The target is an ATP-dependent DNA ligase family profile domain-containing protein from Streptomyces.

Target sequence: MSHETPRSLEKDGFRAQLARYADGRVQLRSRKGTDMTPSFPGIRDAALGHLPDDTTFLDGELVVWEAGRLAFERLQQRLARRGASATAGAQTWPAHLVTGVRAGS

Starting minibinder sequence: MKEFIRELLELVLKRAKESGEPVKLIMEAVSKEQMKAFREVFEEFKEEYKEEIREIRLEPEPGGGVAVFIVEAKR

Modelled complex:
């Protein structure tokens, strides 16, 4: 019997916007506009390689996968980390961004 | 390893169907071993869901360590 998937991007993820600006800067922002980029250096690096160098915005859900589930508490731990701690966090609990909108501009 | 990627891609395909737009799965901290598994899943997933997928691509970051799947559903 199926019900809502046990893995819900909306329930177990954090809403985020990945932005690449015309000057080449990349930001990962929460829905309220808080800059989460320092906590997710690998997502920043991916954006540099895969988004156009125009101003571009991708809305999506940021998630962490651990032990067969979307691990919201690990995602919260990632958000508390910056600098070298964020880099170590990316290796231990890699984050993934699932988008659903086209690039802006 | 392959099971987790397949499950994420199923969520991605579901979103692509619901939105009608291409959906990206942007992944960090991807090892060489994981990248091999990703390529295998890419081919298996594409064949398994070929009736539902208009296009699926896997784009590795040239410097390594990241991967991007792009999934567009049939309409």

All structures and binding outcomes described here are computed predictions, and none comes from a measurement.

## Round 1

Problem: The reference, meaning the best design so far, is the starting binder. How does it fare with Val23Pro, Lys24Tyr and Leu25Glu in its first strand?

Solution: The variant ranks far lower. Tyr24 reaches target Leu51 and Leu58, but position 24 loses its backbone pairing with target Thr99. Glu25 hydrogen-bonds to target His96, yet puts a charge against nonpolar Val98. Proline suits strands poorly, so Pro23 may be what disturbs the pairing.

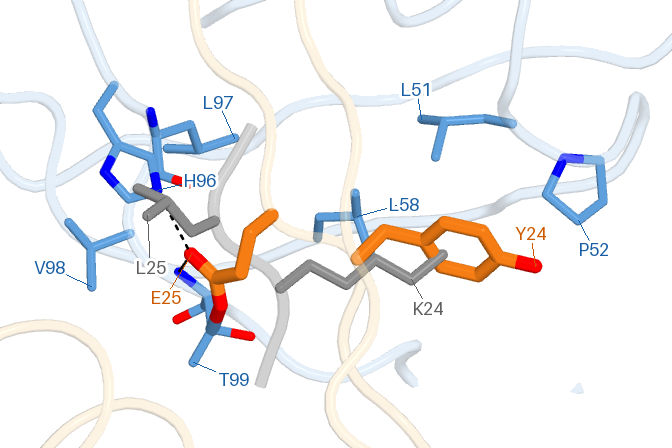
Lys24Tyr and Leu25Glu are shown near target Leu51, Leu58, His96 and Thr99, with old side chains gray, new ones orange and target residues blue. Throughout, dashed lines are the polar contacts of just the one model drawn; the text goes by what most predictions agree on, which may be fewer bonds.

## Round 2

Problem: What follows from Phe4Leu and Glu7Tyr in the binder's first helix, plus Glu28Asp in a loop?

Solution: Predicted affinity falls sharply. Leu4 still touches target Trp65, but Tyr7 gives up the salt bridge to target Arg7. Asp28 keeps the salt bridge to target Arg78 while losing side-chain hydrogen bonds to the backbone of Gly42, Ile43 and Ala95. The charge is the same, so the shorter reach may matter.

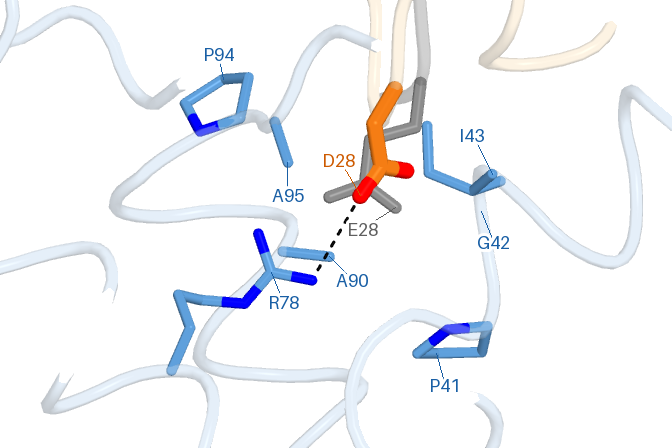
Glu28Asp is shown with target Gly42, Ile43, Arg78 and Ala95.

## Round 3

Problem: Where do Glu21Met, Ile26Asp and Val66Ala leave the binder?

Solution: It ranks well below the reference. Met21 finds target Gly100, but Ala66 no longer reaches target Ala46. Asp26 keeps its backbone pairing with target Leu97 and trades packing on that side chain for Ala46 and Ala47. A carboxylate is probably costly in such nonpolar surroundings.

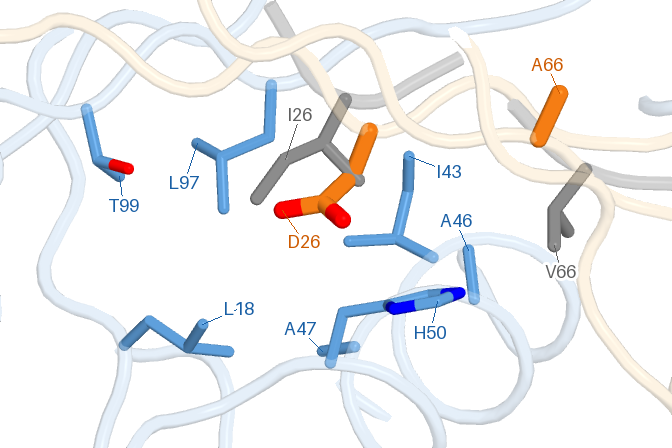
Ile26Asp and Val66Ala appear beside target Ala46, Ala47 and Leu97.

## Round 4

Problem: Suppose the binder takes Val23His, Glu28Ile, Glu59Thr and Glu61Thr. What happens?

Solution: It ranks far lower, and its placement on the target is too uncertain to read contacts from. In the reference, Glu28 pairs with target Arg78, while binder Glu59 and Glu61 hydrogen-bond to target His50. Isoleucine cannot reproduce Glu28's polar bonds, a plausible cause, though the changes cannot be separated.

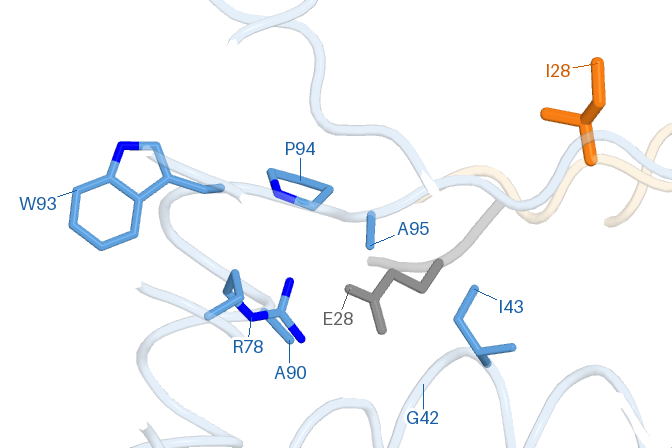
Glu28Ile, with the variant laid onto the reference pose, is shown near target Gly42, Ile43 and Arg78.

## Round 5

Problem: What is the effect of combining Glu7Met, Lys24Tyr, Ile26Leu and Glu59Ala?

Solution: Predicted affinity rises, and this design becomes the reference with all four changes. Tyr24 lies against target Leu51, Pro52 and Leu58, this time keeping the backbone pairing with Thr99. Leu26 extends its packing beyond target Leu97 to Ala46, Ala47 and Leu51. Met7 forfeits the salt bridge to target Arg7, and Ala59 rests on target His50 where glutamate formed a hydrogen bond. Fuller coverage of the nonpolar patch likely outweighs those losses, although no single change can claim the gain.

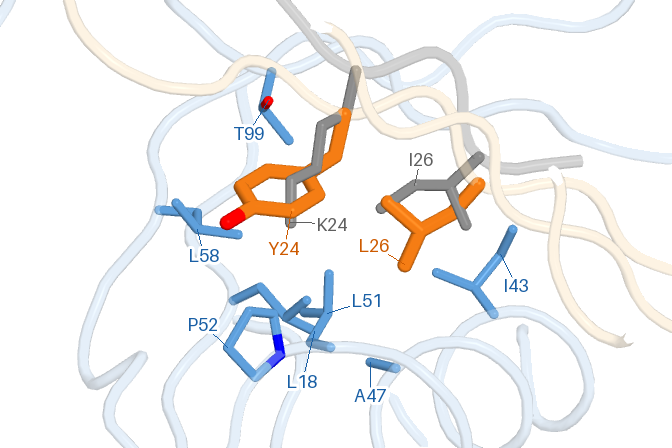
Ile26Leu and Lys24Tyr are shown with target Ala47, Leu51, Pro52 and Leu58.

## Round 6

Problem: How does the binder respond to Phe4Tyr, Arg15Lys, Val23Glu and Leu26Gly?

Solution: It ranks lower. Tyr4 adds a hydrogen bond to target His96, and Glu23 one to target Thr99. However, Lys15 loses arginine's salt bridge to target Glu61 and its bonds to the backbone of Val98 and Thr99. Gly26 retains the strand pairing but has no side chain to pack. The new hydrogen bonds apparently do not repay these losses.

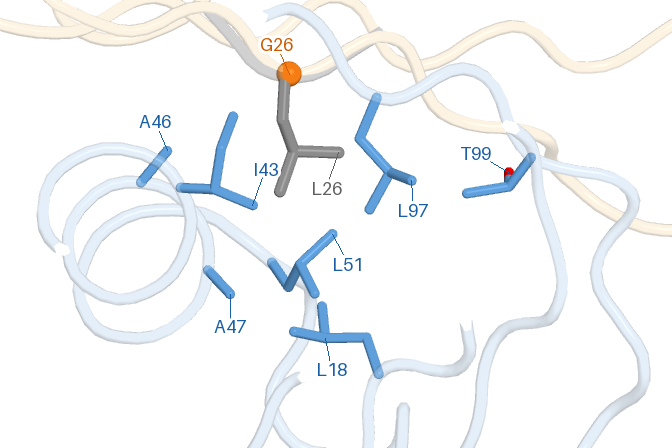
Leu26Gly is shown among target Ala46, Ala47, Leu51 and Leu97.

## Round 7

Problem: Does the ranking move with Phe4Thr, Leu8Ile, Tyr24Ile and Leu26Asn?

Solution: It falls a long way. Ile24 and Asn26 still pair with the target strand, but both leave the patch around target Leu51. Thr4 loses target Leu70 and His96, and Ile8 exchanges target Val98 for Trp65. Backbone pairing seems insufficient without side chains that cover the neighboring surface.

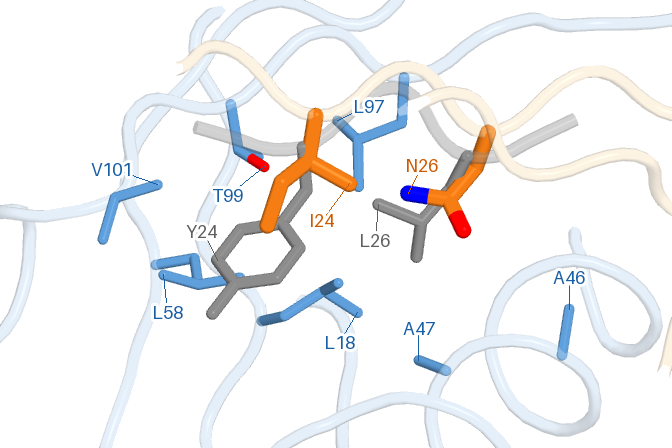
Leu26Asn and Tyr24Ile appear with target Ala46, Leu58, Leu97 and Val101.

## Round 8

Problem: What do Arg15Ile, Glu28Val and Ala29Val do together?

Solution: Predicted affinity falls steeply. Ile15 and Val28 lose the salt bridges to target Glu61 and Arg78, respectively, along with their side-chain hydrogen bonds to the target backbone. Val29 also loses alanine's contact with target Ala90, Gln91 and Pro94. Nonpolar branches probably leave the polar partners at these sites unsatisfied.

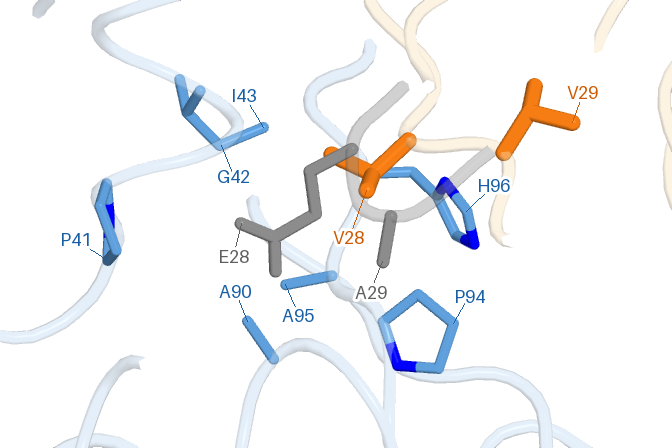
Glu28Val and Ala29Val are shown near target Gly42, Ala90, Pro94 and His96.

## Round 9

Problem: The binder's first strand receives Val23Ile, Tyr24Asn and Leu25Glu. How does it rank?

Solution: It ranks much lower. Asn24 keeps the pairing with target Thr99 and touches Leu51, but misses Pro52 and Leu58. Ile23 only grazes the target. Glu25 again bonds to target His96 while lying against Val98, which binder Leu8 no longer contacts. Less nonpolar coverage and an awkwardly placed charge could both contribute.

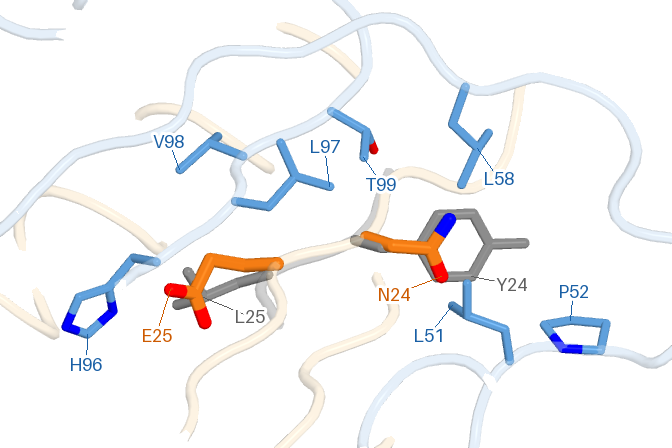
Tyr24Asn and Leu25Glu are shown with target Leu51, Leu58, His96 and Val98.

## Round 10

Problem: What comes of Phe4Leu, Arg15Tyr, Pro60His and Val68Ile?

Solution: The design ranks below the reference. Tyr15 lies on target Val98, Gly100 and Val101, but lacks arginine's salt bridge and hydrogen bonds. Leu4 loses target Leu70, Ile68 trades target Ala46 for Leu51, and His60 stays marginal. Ring packing appears an incomplete substitute for Arg15's polar bonds.

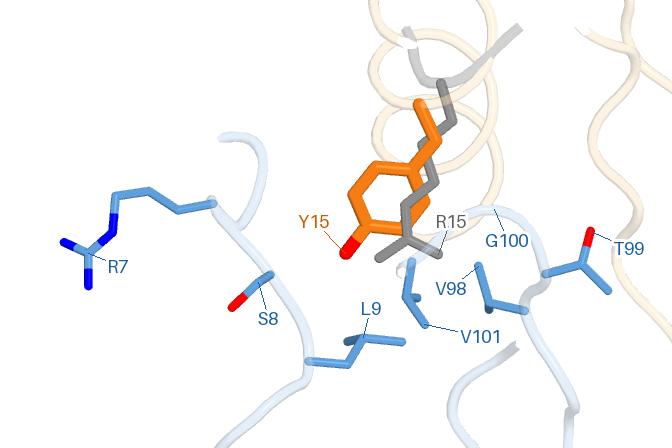
Arg15Tyr appears beside target Val98, Gly100 and Val101.

## Round 11

Problem: How do Phe4Leu, Glu18Asp and Ala67Glu affect the prediction?

Solution: Predicted affinity falls. Leu4 holds target Trp65 and His96 but again misses Leu70. The shorter Asp18 drops a salt bridge to target Arg102, and Glu67 finds no stable partner. Binder Glu28 also slips off target Gly42, so the cost may be spread over several sites.

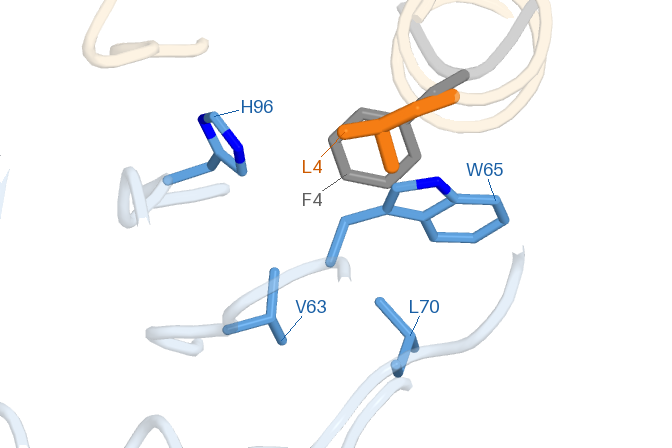
Phe4Leu is shown with target Val63, Trp65, Leu70 and His96.

## Round 12

Problem: Ile5Val, Leu25Phe, Leu26Val and Val66Ile all keep their positions hydrophobic. What is the result?

Solution: The variant ranks far lower. Phe25 gains target Val98 and Ile66 gains target Asp45, while Val5 sits clear of the interface. Val26 keeps its backbone pairing but loses all of leucine's packing on target Ala46, Ala47, Leu51 and Leu97. This suggests that the site needs length as well as hydrophobicity.

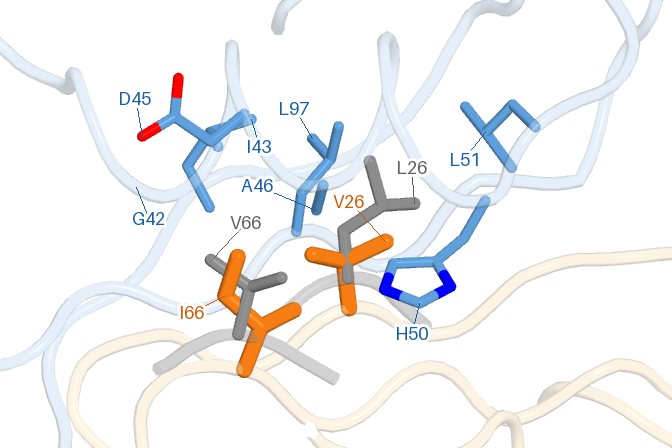
Leu26Val and Val66Ile are shown near target Asp45, Ala46, Leu51 and Leu97.

## Round 13

Problem: Where does a binder with Phe4Asp, Tyr24Ser, Leu26Ile and Ala29Val stand?

Solution: It ranks far below the reference, and its pose shifts. Asp4 hydrogen-bonds to target Trp65 but loses Leu70 and His96. Ser24 keeps only backbone pairing, Ile26 touches target Ile43 and Leu97 but not Leu51, and Val29 loses contact. Stripping aromatic rings from two nonpolar patches may be what lets the binder slide.

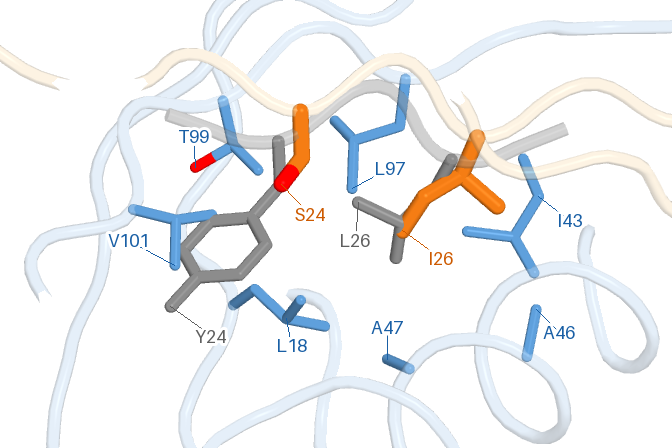
Leu26Ile and Tyr24Ser appear with target Ile43, Leu97 and Thr99.

## Round 14

Problem: What happens with Glu21Arg, Met27Ser and Gly64Lys?

Solution: This design ranks higher and becomes the reference, carrying all three changes forward. Ser27 still touches target His96 and adds a hydrogen bond that methionine did not make. Nearby, binder Leu25 settles on target Val98, and Leu26 shifts its packing from target Leu97 to Leu18. A small hydroxyl side chain may suit the histidine better. Arg21 and Lys64 have no lasting target contacts, so contacts cannot explain any part they play.

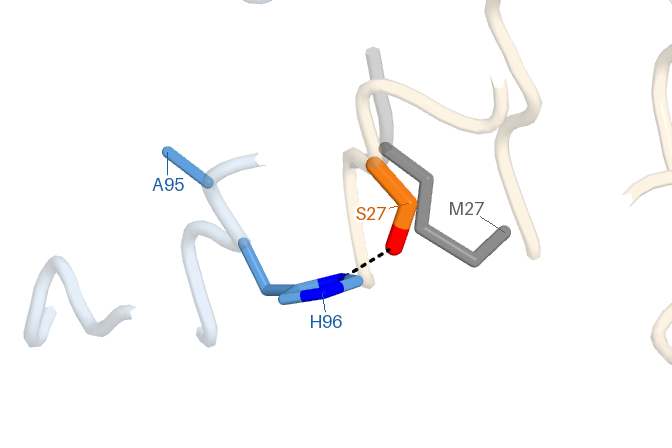
Met27Ser is shown beside target Ala95 and His96.

## Round 15

Problem: How does the binder fare with Leu11Gln, Glu28Ile, Glu61Lys and Val68Thr?

Solution: Predicted affinity falls heavily. Ile28 retains only a contact with target Gly42, losing the salt bridge and hydrogen bonds. Gln11 leaves target Val98. Lys61 gives up the bond to target His50, while Thr68 forms one but loses Ala46. The dismantled network at position 28 is a likely contributor.

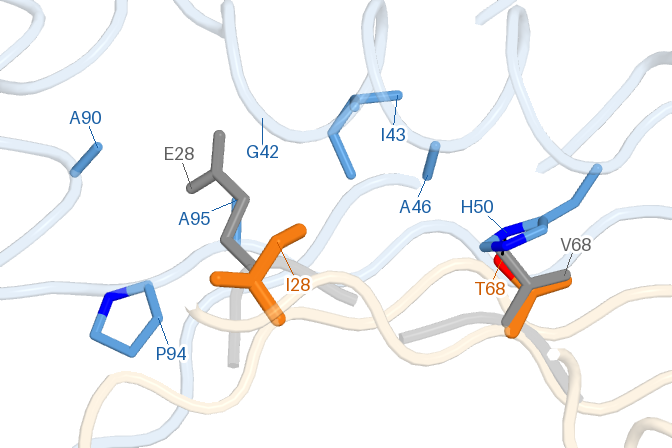
Glu28Ile and Val68Thr are shown with target Gly42, Ala46 and His50.

## Round 16

Problem: What do Leu25Glu, Glu28Leu and Val68Ile bring?

Solution: They bring a much lower ranking. Leu28, like isoleucine, touches only target Gly42. Glu25 loses leucine's packing on target Val98, and Ile68 keeps target His50 but loses Ala46. Glutamate and leucine have effectively swapped places, and each seems mismatched to its new surroundings.

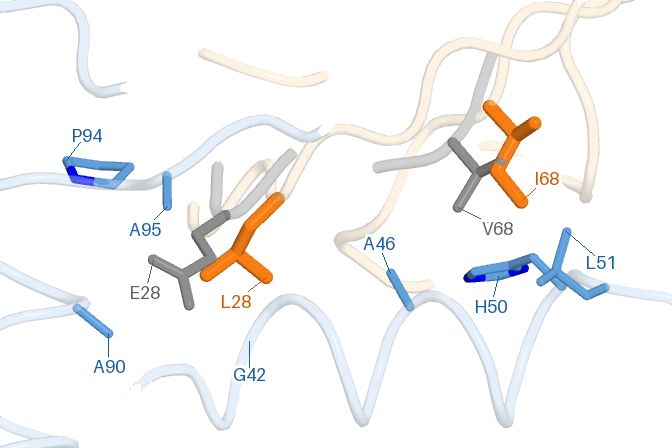
Glu28Leu and Val68Ile appear near target Gly42, Ala46 and His50.

## Round 17

Problem: Consider Phe4Leu, Leu8Gly, Glu28Tyr and Phe38Leu. Which way does predicted affinity go?

Solution: It falls substantially. Tyr28 packs against target Gly42, Ala90 and Pro94 but makes none of glutamate's polar bonds. Gly8 largely vacates the surface formed by target Leu9, His96 and Val98, and may also weaken its helix. Leu4 exchanges target Leu70 for Val63, and Leu38 lies away from the target.

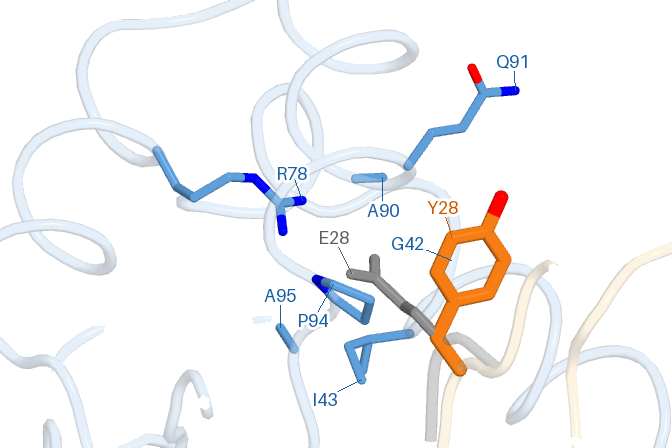
Glu28Tyr is shown with target Gly42, Arg78, Ala90 and Pro94.

## Round 18

Problem: What is the outcome of Val12Arg, Lys14Gly and Glu61Arg?

Solution: The variant ranks far lower. Arg12 gains contacts along target Val98 to Val101, but binder Arg15 loses its salt bridge to target Glu61 and ends up near the like charge of target Arg102. Binder Arg61 loses the hydrogen bond to target His50. Position 14 has no target contact before or after, though glycine could destabilize the helix. The added arginine at position 12 may displace a better-placed one.

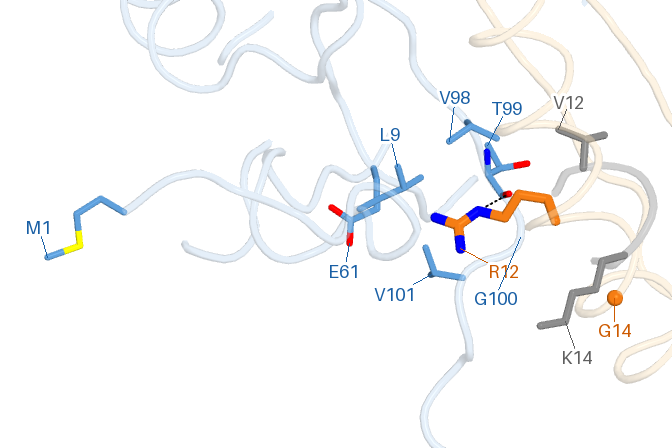
Val12Arg and Lys14Gly are shown near target Glu61, Val98, Gly100 and Val101.

## What this target wants from a binder

The best design is that of round 14, which ranks far higher than the start and has a confidently predicted interface. It carries Glu7Met, Glu21Arg, Lys24Tyr, Ile26Leu, Met27Ser, Glu59Ala and Gly64Lys.

Final sequence: MKEFIRMLLELVLKRAKESGRPVYLLSEAVSKEQMKAFREVFEEFKEEYKEEIREIRLAPEPGKGVAVFIVEAKR

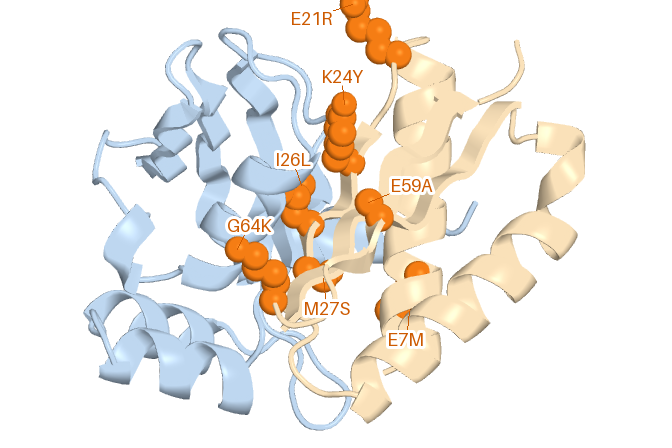
The final complex has the target in pale blue and the binder in pale orange, with side chains that differ from the start as orange spheres.

Every round combines changes, so preferences at single positions are inferences. The predictions favor a binder strand paired with target Leu97 and Thr99, with side chains that fill the adjoining surface. That means an aromatic Tyr24 on target Leu51 and Leu58, Leu26 reaching target Leu18, Ala46 and Ala47, and a nonpolar Leu25 over target Val98. A small, polar Ser27 appears to suit target His96.

They also favor two charged anchors on the binder. Glu28 joins target Arg78 and the backbone of Gly42, Ile43 and Ala95, and every design replacing it ranks far lower, even with aspartate. Arg15 joins target Glu61 and the backbone of Val98 and Thr99, which lysine, isoleucine and tyrosine do not reproduce.

Around these, the favored binder keeps Phe4 on target Trp65, Leu70 and His96, with Leu8 and Leu11 over target Leu9 and Val98. Binder Val66 and Val68 cover target Ala46, and binder Glu61 hydrogen-bonds to target His50.

The predictions argue against glutamate at binder position 25, short or polar side chains at 24 and 26, a second arginine at 12 beside Arg15, and giving up either charged anchor for nonpolar packing.